Editing a nanobody against a Varibaculum RelE/ParE family toxin

The target is a type II toxin-antitoxin system RelE/ParE family toxin from Varibaculum: MGSYLIKYSDEALQDLKNIFEYIAIQLREPVIAAAQVNRIRECIRSLEQFPARNKVVAWEPWHSLEMRQIPVDNFIAFYTIDNDTSAVNVVRVFYGKRDVQSYVRQSS

The starting binder is a nanobody, numbered sequentially along its chain: QVQLVESGGGLVQAGGSLRLSCAASGRTLSEYDVGWFRQAPGKEREFVAAIDWIVDSTYYADSVKGRFTISRDNAKNTVYLQMNSLKPEDTAVYYCAASDLVGYNYDAEKYDYWGQGTQVTVSS

A model of the two together, with the target as the first chain:
Amino acid sequence: MGSYLIKYSDEALQDLKNIFEYIAIQLREPVIAAAQVNRIRECIRSLEQFPARNKVVAWEPWHSLEMRQIPVDNFIAFYTIDNDTSAVNVVRVFYGKRDVQSYVRQSS
Amino acid sequence: QVQLVESGGGLVQAGGSLRLSCAASGRTLSEYDVGWFRQAPGKEREFVAAIDWIVDSTYYADSVKGRFTISRDNAKNTVYLQMNSLKPEDTAVYYCAASDLVGYNYDAEKYDYWGQGTQVTVSS
Repeated sequence: MGSYLIKYSDEALQDLKNIFEYIAIQLREPVIAAAQVNRIRECIRSLEQFPARNKVVAWEPWHSLEMRQIPVDNFIAFYTIDNDTSAVNVVRVFYGKRDVQSYVRQSS
Repeated sequence: QVQLVESGGGLVQAGGSLRLSCAASGRTLSEYDVGWFRQAPGKEREFVAAIDWIVDSTYYADSVKGRFTISRDNAKNTVYLQMNSLKPEDTAVYYCAASDLVGYNYDAEKYDYWGQGTQVTVSS
């Protein structure tokens, strides 16, 4: 049973900070903000075990990059697996109702 | 899965200063709240200071406010505790600790990763 090291990109960490600040400051709900970030990180930590259980996304450019996704409440975390280093690289965390495919294509 | 190593402890006269370092390997400390705790012989481990990862807010025990400063250097993957105006009652083993939880800065039970500790002794 392999165990993977969870690594966050700078962008993923910034996504989490933005989620926290939106809920804590704009919605004035700092307790909810902390709970939401903690739940997202707990779910991501579960990827230490069996990270390939979630399918690679079906759309480009992330299909060719072997990007996988895991939903957490109204958010989706996107990640890749590096078996050479036994690492899970968390790339982004987006609000789940956003059209992520269109967003990624327009941003690249 | 983060490994923490403290350094910078030692013997110092009252009124003096020390800077403790908490260096991490395995993971970047930019992903973790980092706290400093201390334990004197025969006493419970107590909170000293913390810095959160989400907005870099700092937190201090009342007994050290104005004398100690916690800071983070992400380029060196290190958190520092600058201890000024040291008193004999600051004598303790100092531990750094890390947690990926937000909102529990003072609560030692919420920190999952701990260093081995570094001795600080303040002579009168």

Nothing here comes from measurement; structures and outcomes alike are computed predictions.

1. Binder Tyr104, in CDR3, only grazes target Asn38. If the Tyr104 to Phe variant were made, would it lose grip on the target? Prediction: No, its grip stays about the same. Phe grazes Asn38 just as Tyr does, so the hydroxyl seems to contribute little. The edit is not kept.

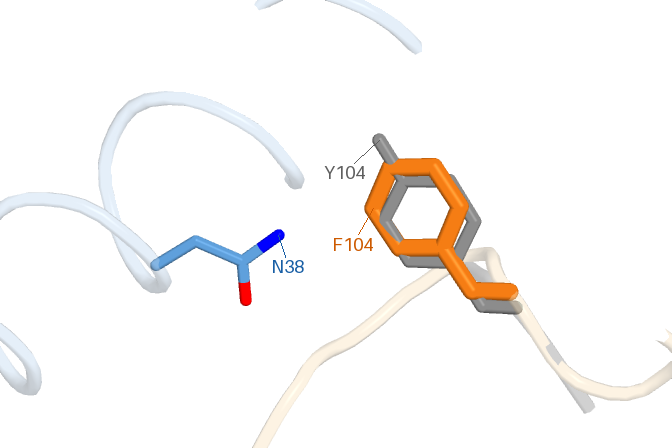
Binder Tyr104 to Phe beside target Asn38, with the old side chain gray, the new one orange and the target blue. Dashes in these pictures mark polar contacts in a single prediction; some don't hold up in repeat predictions, and the text doesn't count them.

2. Binder Ser30, in CDR1, brushes target Leu13. If we edit Ser30 to Gly, do we lose affinity? Prediction: No, affinity is roughly kept. Gly has no lasting contact with the target, which suggests that the serine's light touch is worth little. The parent sequence stays as it is.

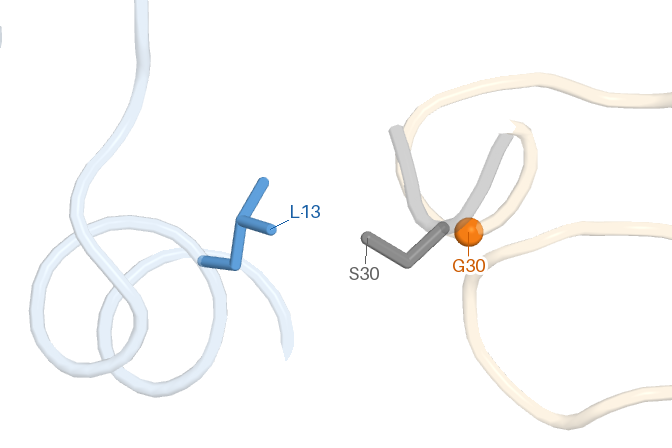
Binder Ser30 to Gly, with target Leu13.

3. Imagine a binder that differs from the parent sequence only by Ser30 to Glu, at that same spot beside target Leu13. How would its affinity compare? Prediction: Higher than the parent's. The longer side chain rests against Leu13, and this packing probably outweighs the cost of bringing a negative charge near target Asp10. Glu30 is carried forward.

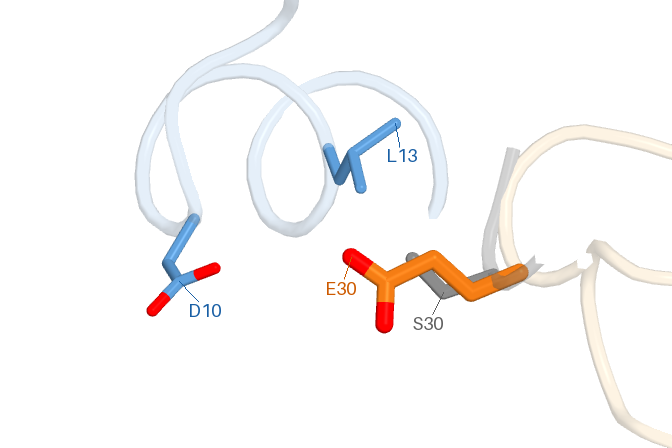
Binder Ser30 to Glu, with target Asp10 and Leu13.

4. Binder Asp100, in CDR3, forms a salt bridge with target Arg45. Would an Asp100 to Arg variant lose grip? Prediction: Yes, its grip loosens greatly. No reliable bound structure emerges, but reversing the charge presumably turns attraction to Arg45 into repulsion. Asp100 stays.

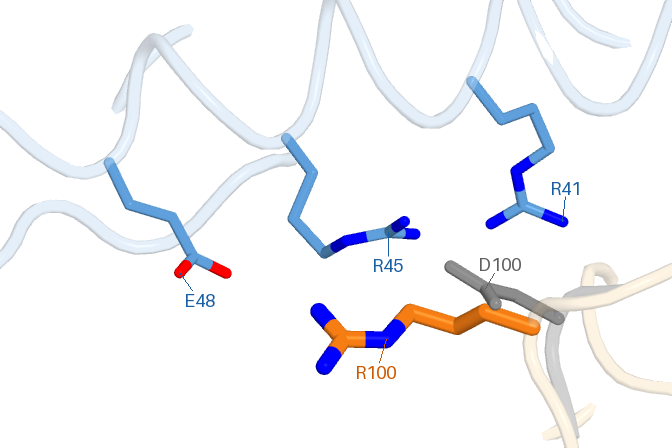
Binder Asp100 to Arg, laid onto the parent's pose, with target Arg41, Arg45 and Glu48.

5. In CDR3, binder Leu101 lies against target Asn38, while binder Val102 touches target Ala34 and hydrogen-bonds to Asn38 through its backbone. If we edit Leu101 to Tyr and Val102 to Ala, do we lose affinity? Prediction: Yes, affinity falls steeply. The binder cannot be placed with confidence. Added bulk at 101, lost packing at 102 or both could be responsible, and neither edit is kept.

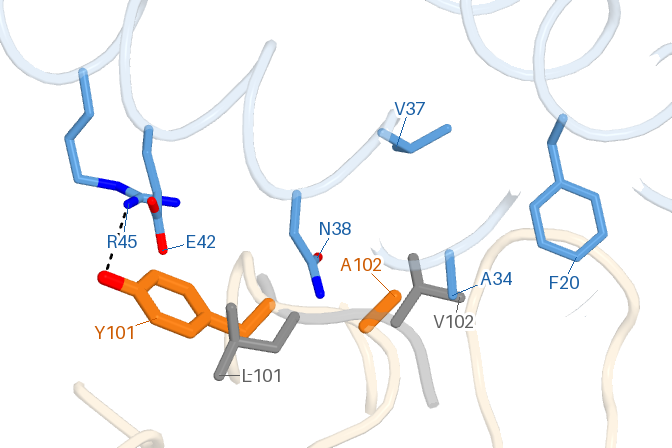
Binder Leu101 to Tyr and Val102 to Ala, with target Phe20, Ala34, Val37, Asn38, Glu42 and Arg45.

6. Binder Glu31, in CDR1, nestles against target Tyr8 and Leu13 and holds target Arg41 by a salt bridge and a backbone hydrogen bond. With Glu31 to Trp as the only edit, how would affinity compare? Prediction: Far lower than the parent's. The binding arrangement becomes uncertain. A neutral indole cannot form the salt bridge and may be too large for the site, so Glu31 remains.

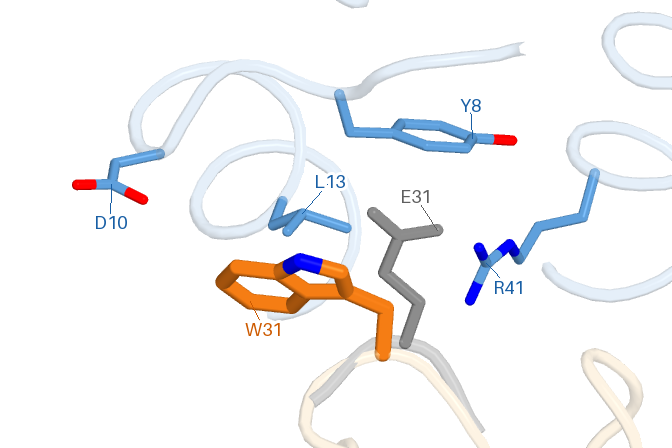
Binder Glu31 to Trp, with target Tyr8, Asp10, Leu13 and Arg41.

7. Binder Val102 meets target Ala34 and bonds through its backbone to target Asn38. If the Val102 to Asn variant were made, would it lose grip? Prediction: Yes, by a wide margin. The backbone bond survives, but the Ala34 contact goes, and binder Glu30 leaves target Leu13. New contacts from binder Asp100 and Leu101 to target Arg41 and Glu42, respectively, do not compensate. A polar amide probably suits this nonpolar patch poorly. Val102 stays.

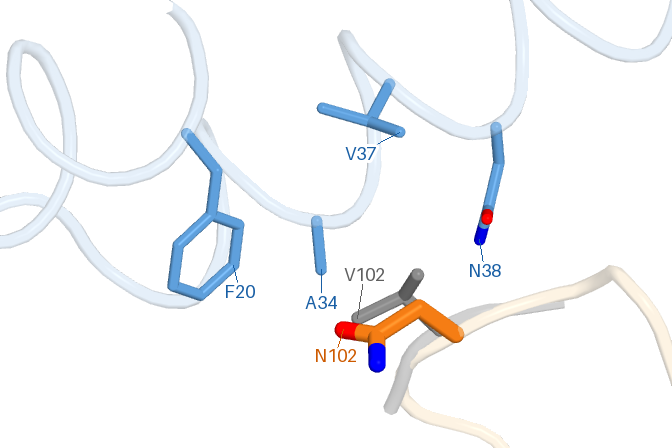
Binder Val102 to Asn, with target Phe20, Ala34, Val37 and Asn38.

8. Return to binder Glu31, which touches target Tyr8 and Leu13 and pairs with target Arg41. If we edit Glu31 to Gln, do we lose affinity? Prediction: Yes, affinity falls. Gln still touches Leu13 and hydrogen-bonds to Arg41, but loses the salt bridge and the Tyr8 contact. Elsewhere, binder Trp53 gains target Leu13, binder Leu101 gains target Glu42, and binder Val55 loses target Phe20. Since Gln is nearly the size of Glu, the charge likely matters. The edit is dropped.

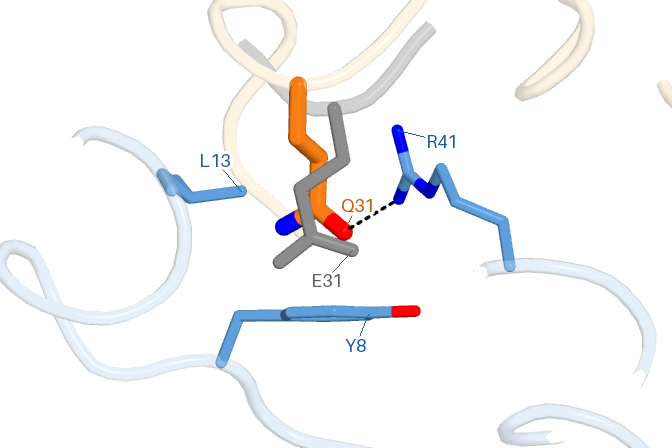
Binder Glu31 to Gln, with target Tyr8, Leu13 and Arg41.

9. Binder Ile54, in CDR2, leans on target Lys17 and Phe20. Imagine changing only Ile54 to Glu. How would affinity compare? Prediction: Much lower than the parent's. There is no dependable structure to inspect. Glu might in principle pair with Lys17, but replacing a hydrophobic group with a charge beside Phe20 probably costs more. Ile54 is retained.

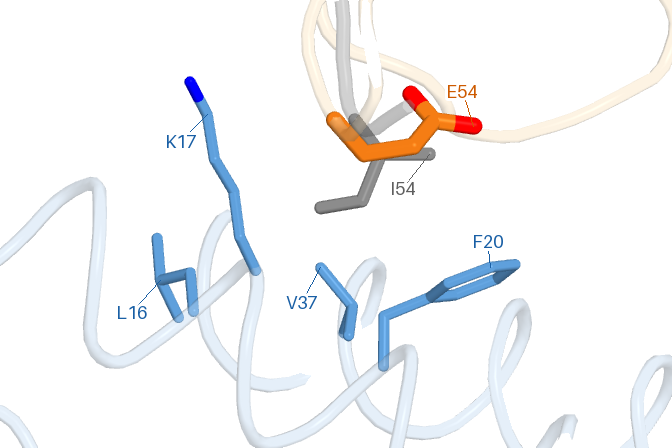
Binder Ile54 to Glu, with target Leu16, Lys17, Phe20 and Val37.

10. Binder Gly26, in CDR1, just reaches target Leu5, and binder Tyr104 skims target Asn38. Would a variant with Gly26 to Val and Tyr104 to Phe lose grip? Prediction: No, its grip tightens. Neither new residue contacts the target steadily, yet binder Trp53, Asp100 and Val102 gain packing against target Leu13, Arg41 and Phe20, respectively. The loops may be settling differently. Phe104 alone is neutral in the starting sequence, which hints at Val26, but Val26 is not tested alone. Both edits are carried forward.

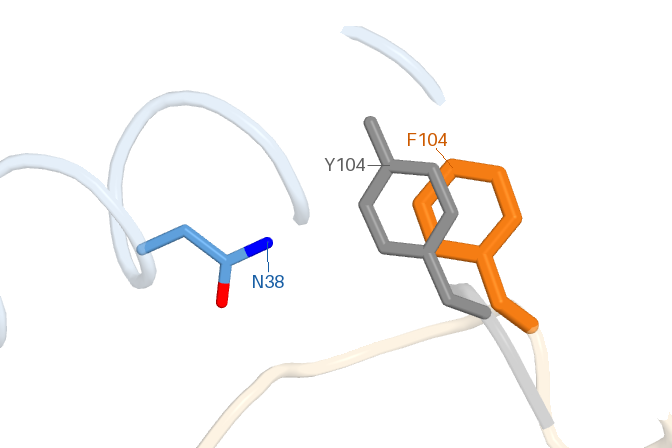
Binder Tyr104 to Phe, one of the paired edits, with target Asn38.

11. Binder Asp100 now lies against target Arg41 as well as pairing with target Arg45. If we edit Asp100 to Arg in this parent sequence, do we lose affinity? Prediction: Yes, affinity falls sharply. Again the model finds no trustworthy placement, plausibly because a positive side chain faces two arginines. Asp100 is kept.

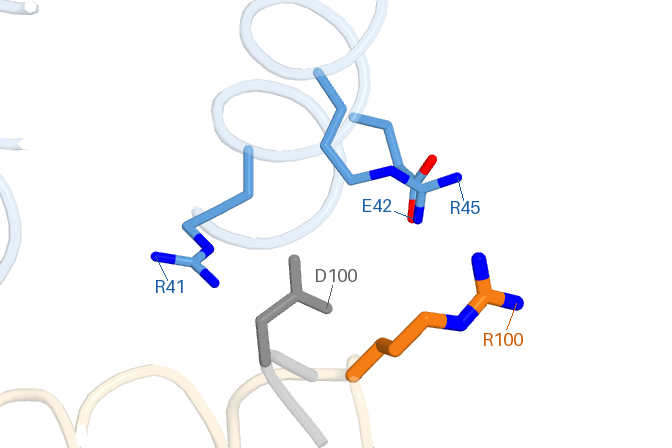
Binder Asp100 to Arg, with target Arg41, Glu42 and Arg45.

12. Binder Asp100 engages those arginines, while binder Val102 now sits among target Phe20, Ala34 and Val37, its backbone bonded to target Asn38. Imagine Asp100 to Asn together with Val102 to Pro. How would affinity compare? Prediction: Far lower than the parent's. The bound geometry is uncertain. Asn removes the charge, and Pro removes a backbone NH and constrains the loop, so either could do the harm. Neither is adopted.

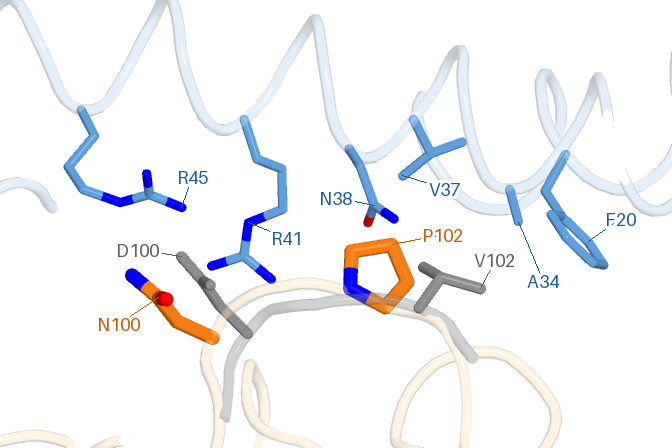
Binder Asp100 to Asn and Val102 to Pro, laid onto the parent's pose, with target Phe20, Ala34, Val37, Asn38, Arg41 and Arg45.

13. Binder Arg27, in CDR1, touches target Leu5 and forms a salt bridge with target Glu48, while binder Val102 occupies its nonpolar patch. Would a variant with Arg27 to Lys and Val102 to Thr lose grip? Prediction: Yes, its grip loosens. Lys makes no stable contact, and Thr keeps target Ala34 and Asn38 but loses Phe20 and Val37. Binder Trp53 also loses target Val37, and binder Asp100 its packing with target Arg41. Both edits shed contacts, so we cannot blame just one. The parent sequence stands.

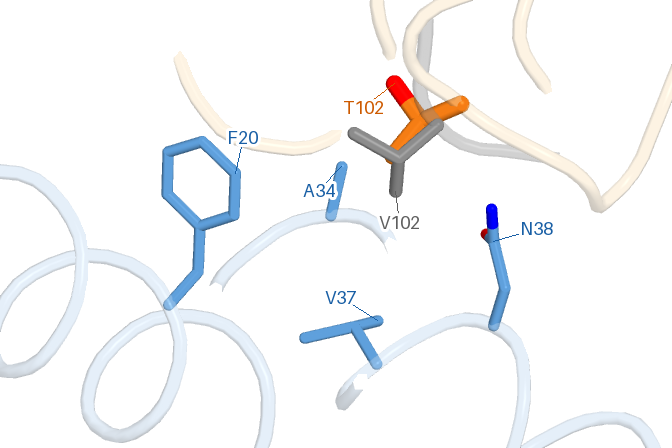
Binder Val102 to Thr, one of the paired edits, with target Phe20, Ala34, Val37 and Asn38.

14. Binder Val55, in CDR2, rests on target Phe20. If we edit Val55 to Phe, do we lose affinity? Prediction: Yes, affinity drops. The ring still meets Phe20, and binder Glu31 gains a hydrogen bond to the backbone of target Tyr8, but binder Val102 loses target Val37. The extra bulk may disturb the neighbouring packing. Val55 stays.

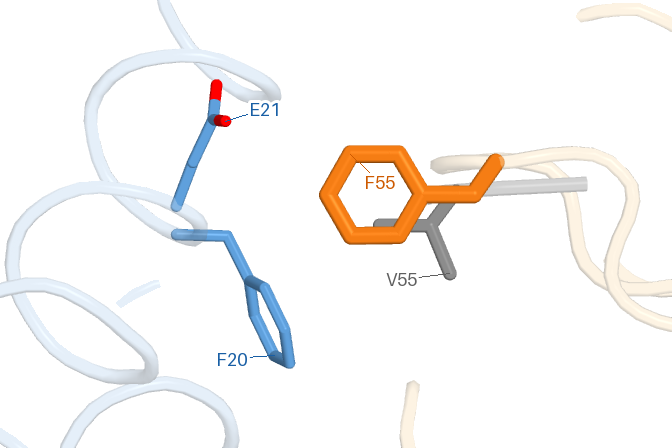
Binder Val55 to Phe, with target Phe20 and Glu21.

15. Binder Leu101 lies against target Asn38. Imagine a version differing only by Leu101 to Phe. How would its affinity compare? Prediction: Lower than the parent's. Phe keeps Asn38 without finding a new partner, while binder Val102 again loses target Val37. Perhaps the ring nudges CDR3 out of its seat. Leu101 remains.

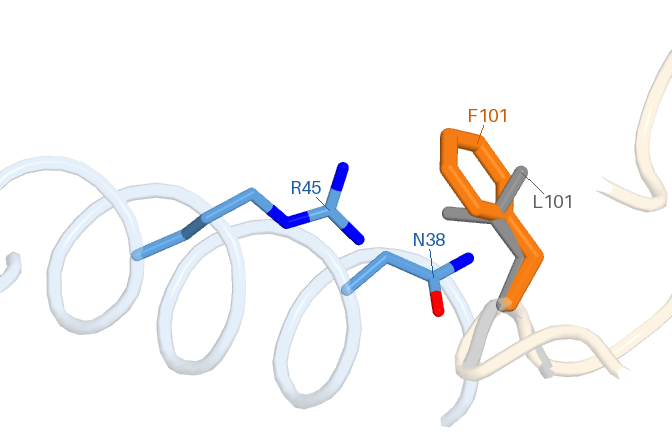
Binder Leu101 to Phe, with target Asn38 and Arg45.

16. Binder Asn105, in CDR3, has no persistent contact with the target. If the Asn105 to Tyr variant were made, would it lose grip? Prediction: No, its grip tightens. Tyr makes no steady contact either, although binder Glu31 gains a hydrogen bond to the backbone of target Tyr8. The contacts do not clearly explain the gain, which may be indirect. Tyr105 is kept.

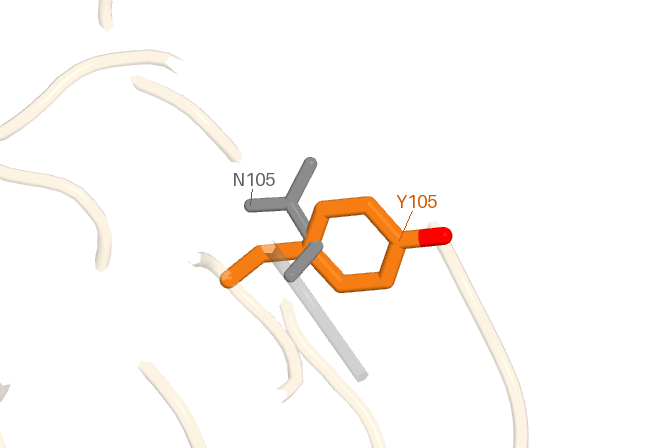
Binder Asn105 to Tyr, with no target residue near enough to draw.

The best design combines Gly26 to Val, Ser30 to Glu, Tyr104 to Phe and Asn105 to Tyr. It is predicted to be far better than the start, with a confidently modelled interface.

Its sequence is: QVQLVESGGGLVQAGGSLRLSCAASVRTLEEYDVGWFRQAPGKEREFVAAIDWIVDSTYYADSVKGRFTISRDNAKNTVYLQMNSLKPEDTAVYYCAASDLVGFYYDAEKYDYWGQGTQVTVSS

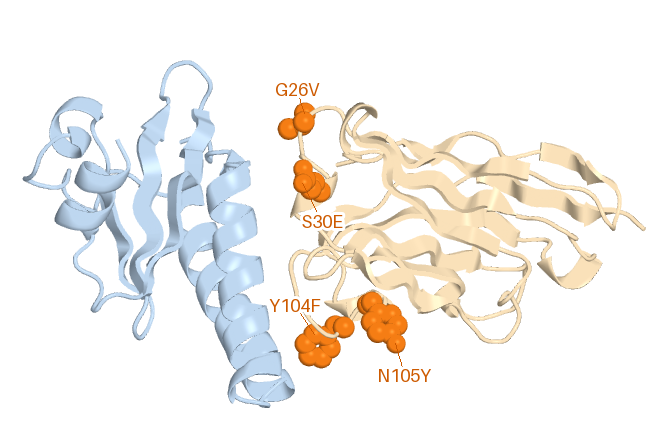
The final complex, with the target pale blue, the binder pale orange and side chains that differ from the start as orange spheres.

What, then, does this target want? The predictions favor acidic residues at binder positions 31 and 100. In the final model, Asp100 forms salt bridges with target Arg41 and Arg45. Glu31 touches target Tyr8 and Leu13 and hydrogen-bonds to Tyr8 and Arg41, though its earlier salt bridge is absent.

They also favor hydrophobic packing on the target's helices. Binder Trp53, never itself edited, spans target Leu13, Leu16, Lys17, Val37 and Arg41. The binder's aliphatic Ile54, Val55 and Val102 gather around target Phe20, with Val102 also covering target Ala34 and Val37. Binder Leu101 and the Val102 backbone hold target Asn38. In CDR1, Glu30 is long enough to lie against target Leu13, and Val26 and Arg27 end up against target Leu5.

The predictions argue against a positive charge at binder position 100, against Gln or Trp at 31, against Glu at 54 or Asn at 102 where nonpolar packing is needed, and against aromatic bulk at 55 or 101. They favor preserving this core and exploring its margins, where the original residues make little or no contact with the target.